Q: The target is a ketosteroid isomerase-like protein from Lewinellaceae.

Target sequence: MIRPFVFLFTSLVTMPGVAQQFTGDQADIEAIRRAATAFSEAYVNADYERMANAYTENGHILPGGSPIVTGREAIVKRWRLPEGVKILEHATESVELKVLDDYAYDLGYYRGRTRRPDGSEAEWGGKYVIVWRKLDGEWLMHVDMWNSGE

Starting minibinder: MKEFLEKFYGDPVKFALAGEIVDYLKENKEDFKKVFKKIPKGSEEEGEEVYEYLKDDEEFIKIFKERGFDPKDFIIDLIKENYPEVVEYVLE

The two are predicted to dock like this:
């Protein structure tokens, strides 16, 4: 049977477009997206102080296959790359971002690219949910959970 | 070759740590030919044998523990989820 084979290789139908849904104060939405971009830039630059300060003081990350990590110091330890490993690209794309006064929830996709000391590169990505909090005029990540895959 | 890892881990730290394991195995591939000479199925048993070999290298194991991973579970999952690619890469 040739028909199923042709469909599998010649017409990758893109999924119907994922509509972005941004709800709430526009200035807050823009500030959250800027904070997300700043976190991505910090990781590309291995700026772990900026990465830690992107979270609330008692923020949480929820990595797959390990316990909840709480607090800036522990979060930095979790994000620290082994020697010689570099993030070349990191970005997030919100699918739904809803601002509710001084809280927001943000779910979407992330992607990145890593270079190892031997020069090999690989791309990775998945989906996330982040709870943001506005504290002293800044939007910080309070809960950050992700898993791999589409 | 290592791109097979990116599908299964989805964050740069897990990807980097998986890379450390496969590179360790490749640098010591004569030792690991005994593990992989059985009919490999990406089994939990193969993962346990890899962990048993690595567990006494305390500095290596530490990079997993300090980041909140259980090294044994991490290694078992790596072996199980990346057959046959991990064997092909190590023995290359």
């Amino acid at each position: 049977m040739i028909r199923p084979f042709v469909f599998l290789f010649t017409s990758l139908v893109t999924m119907p477009g994922v509509a972005q849904q941004f709800t709430g104060d526009q200035a807050d939405i823009e500030a959250i997206r800027r904070a997300a971009t700043a976190f991505s830039e910090a990781y590309v630059n291995a700026d772990y102080e900026r990465m830690a300060n992107a979270y609330t003081e008692n923020g949480h990350i929820l990595p797959g296959g390990s316990p909840i990590v709480t607090g800036r110091e522990a979060i930095v330890k979790r994000w620290r790359l082994p020697e010689g490993v570099k993030i070349l690209e990191h970005a997030t794309e919100s699918v739904e971002l809803k601002v509710l006064d001084d809280y927001a929830y943000d779910l979407g996709y992330y992607r990145g690219r890593t270079r190892r000391p031997d020069g090999s590169e690989a791309e990775w990505g998945g989906k996330y949910v982040i709870v943001w909090r506005k504290l002293d005029g800044e939007w910080l990540m309070h809960v950050d959970m992700w898993n791999s895959g589409e | 070759m290592k791109e097979f890892l990116e599908k299964f881990y989805g964050d740069p730290v897990k990807f980097a740590l998986a890379g450390e394991i496969v590179d360790y195995l490749k640098e010591n591939k004569e030792d690991f030919k005994k593990v992989f000479k059985k009919i490999p199925k990406g089994s939990e048993e193969e993962g346990e044998e890899v962990y048993e070999y690595l567990k006494d290298d305390e500095e290596f194991i530490k990079i997993f523990k300090e980041r909140g991973f259980d090294p044994k579970d991490f290694i078992i999952d790596l072996i199980k989820e990346n057959y046959p690619e991990v064997v092909e890469y190590v023995l290359e």

A: All structures and binding changes here come from computer prediction, not from laboratory measurement.

Q: In the binder's second helix, Pro12 rests against the target's Tyr43, Ile87 and Trp124. What does Pro12 to Asn do?

A: The variant comes out far behind in the prediction and is dropped. It has no reliable placement on the target, probably because a polar amide suits this hydrophobic pocket poorly.

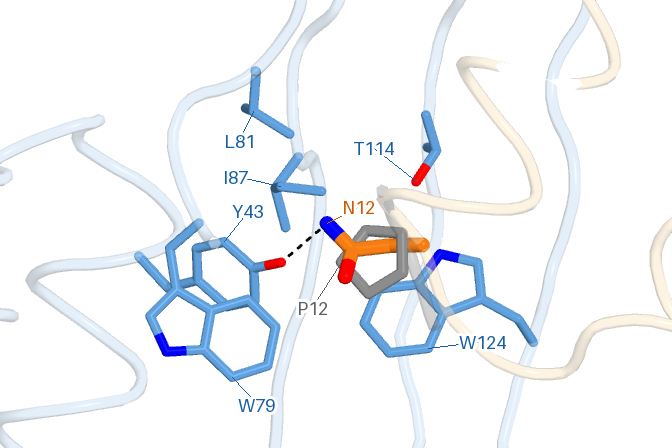
Pro12 to Asn near the target's Tyr43, Ile87 and Trp124, with the old side chain gray, the new one orange and target residues blue. The close-ups each come from a single predicted structure, whose polar contacts are dashed; the discussion ignores those that don't recur across predictions.

Q: What about Glu6 to Leu, Asp11 to Lys and Phe69 to Leu together? On the target, Glu6 touches Ala122 and Glu123, Asp11 salt-bridges Arg78 and hydrogen-bonds to Trp146, and Phe69 leans on Arg78.

A: This scores far below the parent sequence, which stays. Again the binding position is uncertain. Putting lysine's positive charge beside Arg78 is a plausible cause, though the mutations aren't separated.

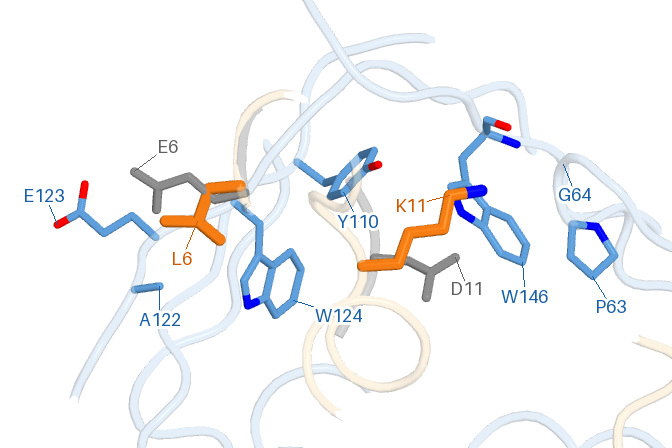
Asp11 to Lys and Glu6 to Leu, overlaid on the earlier design's pose, near the target's Ala122, Glu123 and Trp146.

Q: At two of those same positions, how do Glu6 to Lys and Phe69 to Tyr fare?

A: The modelled interaction gets stronger, and both are kept. Lys6 only grazes the target's Glu123, Trp124 and Ser148. Tyr69 lies against the target's Gly65, Ser66 and Arg78, and hydrogen-bonds to that arginine. A ring that adds a hydroxyl may suit this polar spot, but either mutation could be responsible.

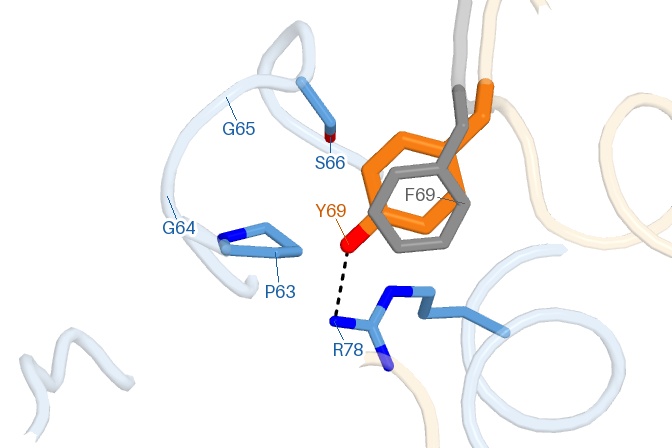
Phe69 to Tyr beside the target's Gly65, Ser66 and Arg78.

Q: Take Phe8 to Trp with Arg67 to Gln. Loop residue Phe8 brushes the target's Ser148. Arg67, in the fourth helix, lies along the target's Arg78 and hydrogen-bonds to the backbone at Arg80 and Leu81.

A: The pair comes out behind in the prediction and is discarded. Trp8 gains nothing. Gln67 bonds to the target backbone at Lys77 and Arg80, while the binder's Tyr69 stops resting on Arg78. The shorter side chain may support this patch less well.

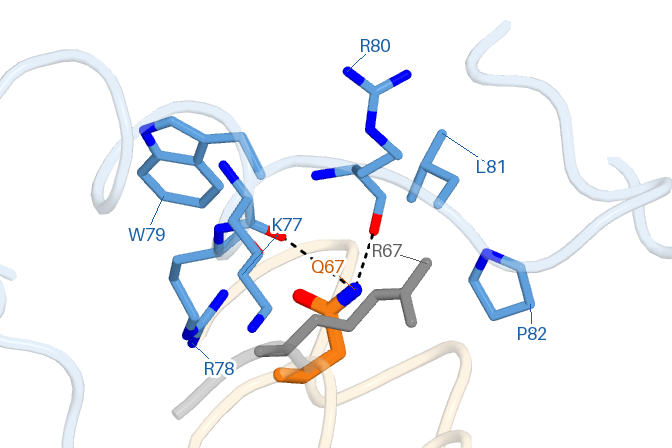
Arg67 to Gln beside the target's Lys77, Arg78, Arg80 and Leu81.

Q: Phe15, in the second helix, touches the target's Ala122. What happens with Phe15 to Gly?

A: It scores above the parent sequence and replaces it. Gly15 makes no lasting contact, and the binder's Arg67 loses its bond to the target's Leu81, so the contacts don't explain the gain.

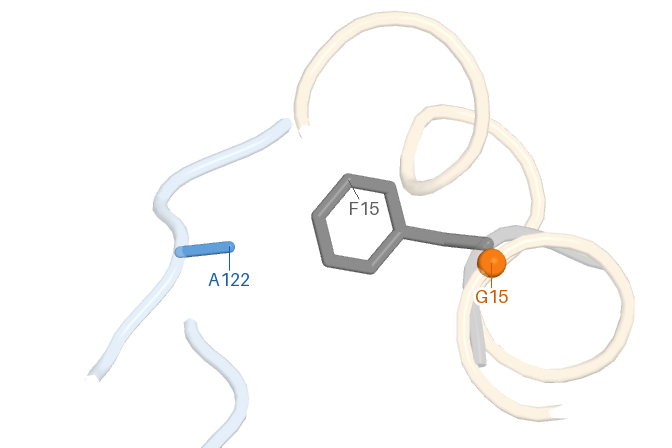
Phe15 to Gly opposite the target's Ala122.

Q: And Gly10 to Gln? This loop glycine's backbone hydrogen-bonds to the target's Tyr110.

A: The prediction is about level, so glycine stays. Gln10 keeps that bond and reaches the target's Asn147 and Ser148, with no evident benefit.

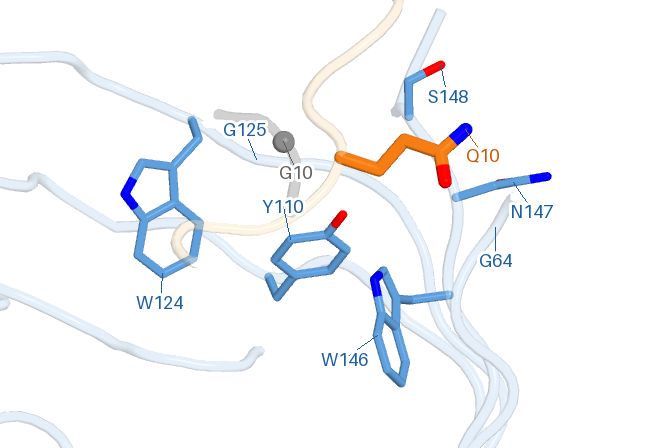
Gly10 to Gln near the target's Tyr110, Asn147 and Ser148.

Q: Its neighbor Tyr9 sits against the target's Thr114, Arg116, Ala122 and Trp124, and hydrogen-bonds to Arg116. How does Tyr9 to Asn compare?

A: The modelled interaction gets weaker, and tyrosine remains. Asn9 has no persistent contact with the target. In this arrangement it is probably too small to cover the surface the ring did.

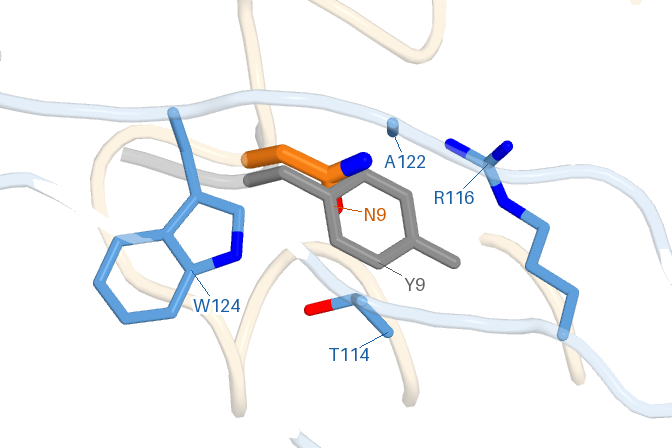
Tyr9 to Asn near the target's Thr114, Arg116, Ala122 and Trp124.

Q: Consider Pro12 to Ala, Lys14 to Gln and Glu20 to Lys, all in the second helix. Pro12 occupies the hydrophobic pocket, Lys14 skims the target's Gly64, and Glu20 skims its Pro82 and Glu83.

A: These come out ahead in the prediction, and all three carry forward. Ala12 keeps the pocket contacts, so small and nonpolar seems sufficient there. Gln14 hydrogen-bonds to the target backbone at Gly64, and Lys20 does so at Glu83 while resting on Pro82. Replacing a negative charge near Glu83 may also help.

Elsewhere, the binder's Leu5 backbone now bonds to the target's Arg116, and the backbones of Lys6 and Phe8 pair with that of the target's Glu123. No single mutation can be credited.

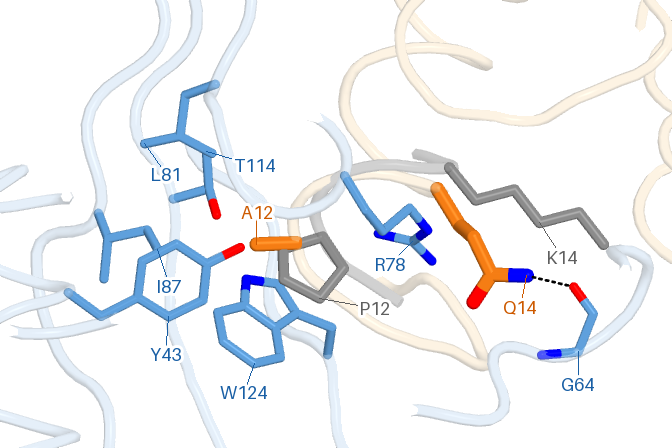
Pro12 to Ala and Lys14 to Gln near the target's Tyr43, Gly64, Ile87 and Trp124.

Q: Besides that backbone bond, Phe8 now touches the target's Ala122. What comes of Phe8 to Tyr?

A: It scores about the same as the parent sequence and isn't adopted. Tyr8 adds contact with the target's Thr114 and Trp124, and the binder's Gly10 gains a bond to Ser148. However, Ala12 loses touch with the target's Tyr43, so the changes may cancel.

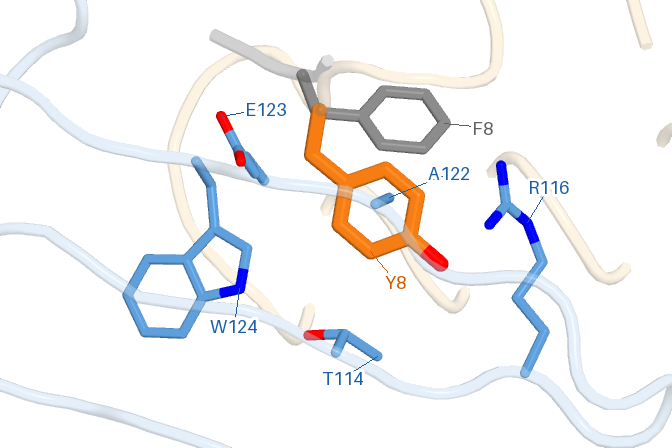
Phe8 to Tyr near the target's Thr114, Ala122, Glu123 and Trp124.

Q: What about Glu66 to Asp, Arg67 to Lys and Tyr69 to Phe? On the target, Glu66 grazes Lys77, while Arg67 contacts Arg78 and Pro82 and bonds to Arg80's backbone. Tyr69 lies over Gly65, Ser66 and Arg78, bonding to Arg78 and Gly64's backbone.

A: The variant scores below the parent sequence and is set aside. Asp66 changes little. Lys67 bonds to the target backbone at Lys77 and Arg80 but leaves Arg78 and Pro82. Phe69, lacking a hydroxyl, loses both hydrogen bonds, and the backbone bonds from binder residues 5, 6 and 8 also disappear. Even conservative swaps seem costly here, though their shares are unknown.

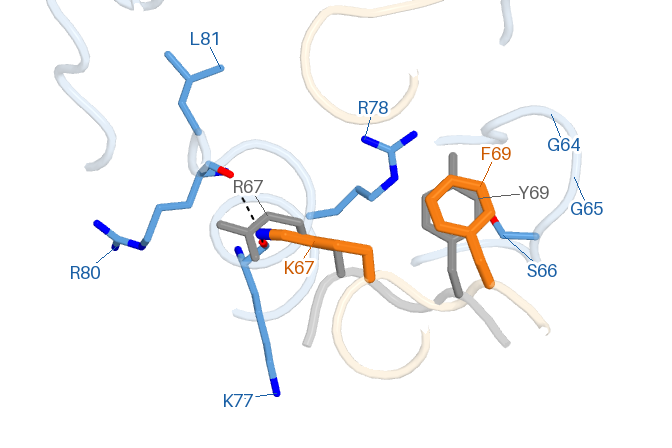
Tyr69 to Phe and Arg67 to Lys near the target's Gly64, Arg78 and Arg80.

Q: And Lys7 to Glu with Arg67 to Met? Lys7 lightly touches the target's Glu123, and Arg67 has the contacts just described.

A: The modelled interaction gets much weaker, so neither is kept. Glu7's backbone bonds to the target's Ser148, but Met67 only brushes Arg78 and Arg80, and binder residues 5, 6 and 8 lose their backbone bonds. Methionine cannot replace arginine's hydrogen bonding, and a glutamate near Glu123 may add repulsion.

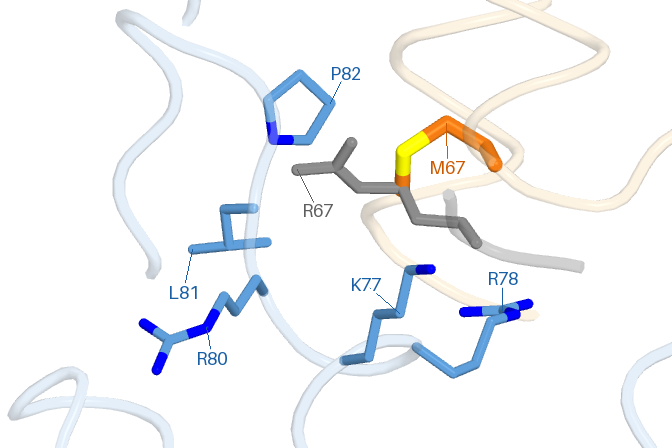
Arg67 to Met beside the target's Arg78, Arg80 and Pro82.

Q: In the first helix, Leu5 bonds through its backbone to the target's Arg116. What does Leu5 to Asp do?

A: It comes out behind in the prediction, and leucine stays. Asp5 forms a salt bridge with Arg116, but the binder loses its backbone pairing with Glu123 and Ala12's contact with Tyr43. The charge pair apparently fails to repay those losses.

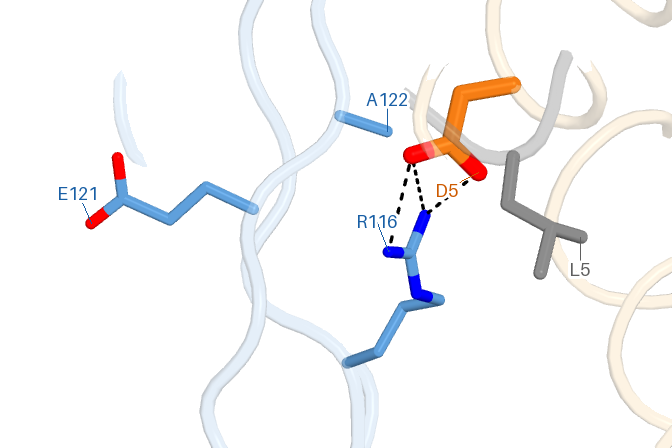
Leu5 to Asp near the target's Arg116, Glu121 and Ala122.

Q: In the current parent sequence, Tyr9 lies against the target's Ser148 and Glu150. How does Tyr9 to Arg fare?

A: The modelled interaction gets stronger, and Arg9 is adopted. It makes only glancing contact with Ser148, so the contacts offer little explanation. Attraction to Glu150 is possible, though no salt bridge appears. The tyrosine had already left the surface it covered when asparagine was tried, so the two variants test different surroundings.

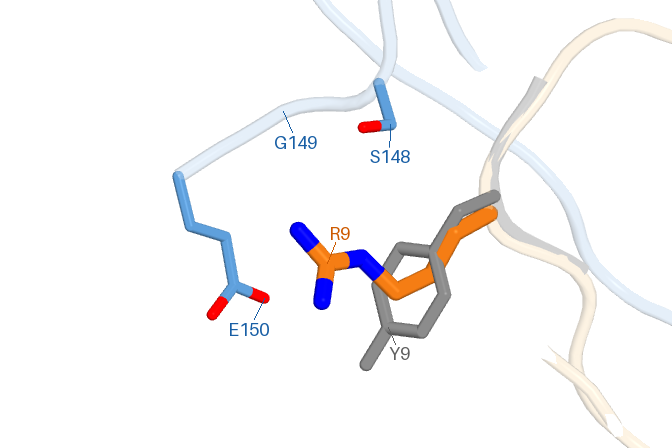
Tyr9 to Arg near the target's Ser148, Gly149 and Glu150.

Q: What about Gly10 to Gln on this parent sequence? Gly10's backbone now bonds to both Tyr110 and the Gly125 backbone of the target.

A: This time it scores below the parent sequence and is rejected. Gln10 again keeps Tyr110 and reaches Asn147 and Ser148, but the Gly125 bond goes, along with the backbone bonds from binder residues 5, 6 and 8. Glycine probably permits a close fit that the earlier parent sequence didn't yet have.

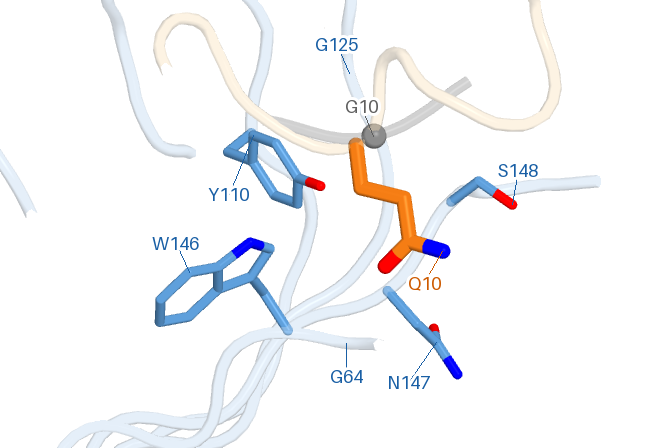
Gly10 to Gln near the target's Tyr110, Gly125, Asn147 and Ser148.

Q: And Gly10 to His with Tyr69 to Ser? Gly10 has those two backbone bonds, and Tyr69 bonds to the target's Gly64 and Arg78.

A: The prediction puts this far behind, and both are dropped. His10 bonds to the target's Tyr110, Trp146 and Ser148, but the same backbone bonds vanish as with glutamine. Ser69 no longer holds onto the target, presumably because it is too short. Both mutations may contribute.

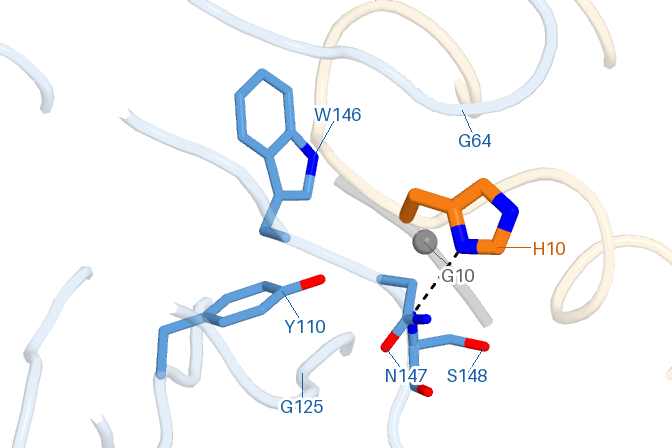
Gly10 to His near the target's Tyr110, Gly125, Trp146 and Ser148.

Q: Which design is best overall?

A: The one that gained Arg9, which also carries Lys6, Ala12, Gln14, Gly15, Lys20 and Tyr69. It scores far above the starting design, with a confidently predicted interface.

Final sequence: MKEFLKKFRGDAVQGALAGKIVDYLKENKEDFKKVFKKIPKGSEEEGEEVYEYLKDDEEFIKIFKERGYDPKDFIIDLIKENYPEVVEYVLE

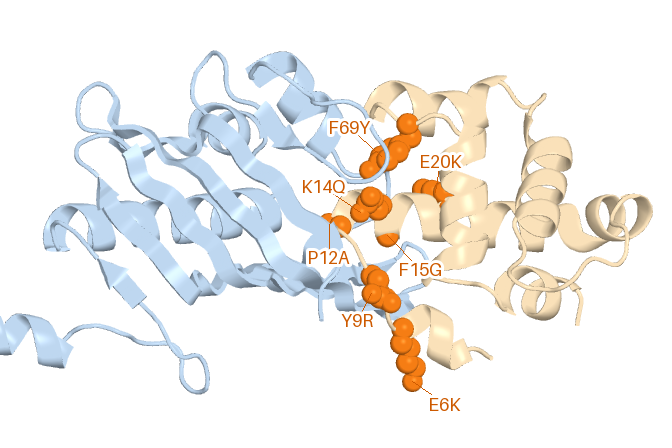
The final complex, with the target pale blue, the binder pale orange and side chains that differ from the start as orange spheres.

Q: What does this target want from a binder?

A: The predictions favor a small nonpolar residue at binder position 12 for the target's Tyr43, Ile87 and Trp124 pocket, with the binder's Val13 and Ala16 covering nearby surface. Around the target's Arg78, they favor Asp11 for its charge, Arg67 for reach and hydrogen bonding, and Tyr69 for its ring and hydroxyl, although these were only changed in combinations. The binder's Gln14 and Lys20 supply polar groups for exposed target backbone.

They also favor close backbone contact from binder residues 5, 6, 8 and 10 to the target's Arg116, Glu123, Tyr110 and Gly125. In that arrangement, position 10 does best as glycine and position 9 prefers arginine to tyrosine, while position 15 needs no ring. The predictions argue against an amide at 12, probably a positive charge at 11, and new side-chain contacts gained at the expense of those backbone bonds.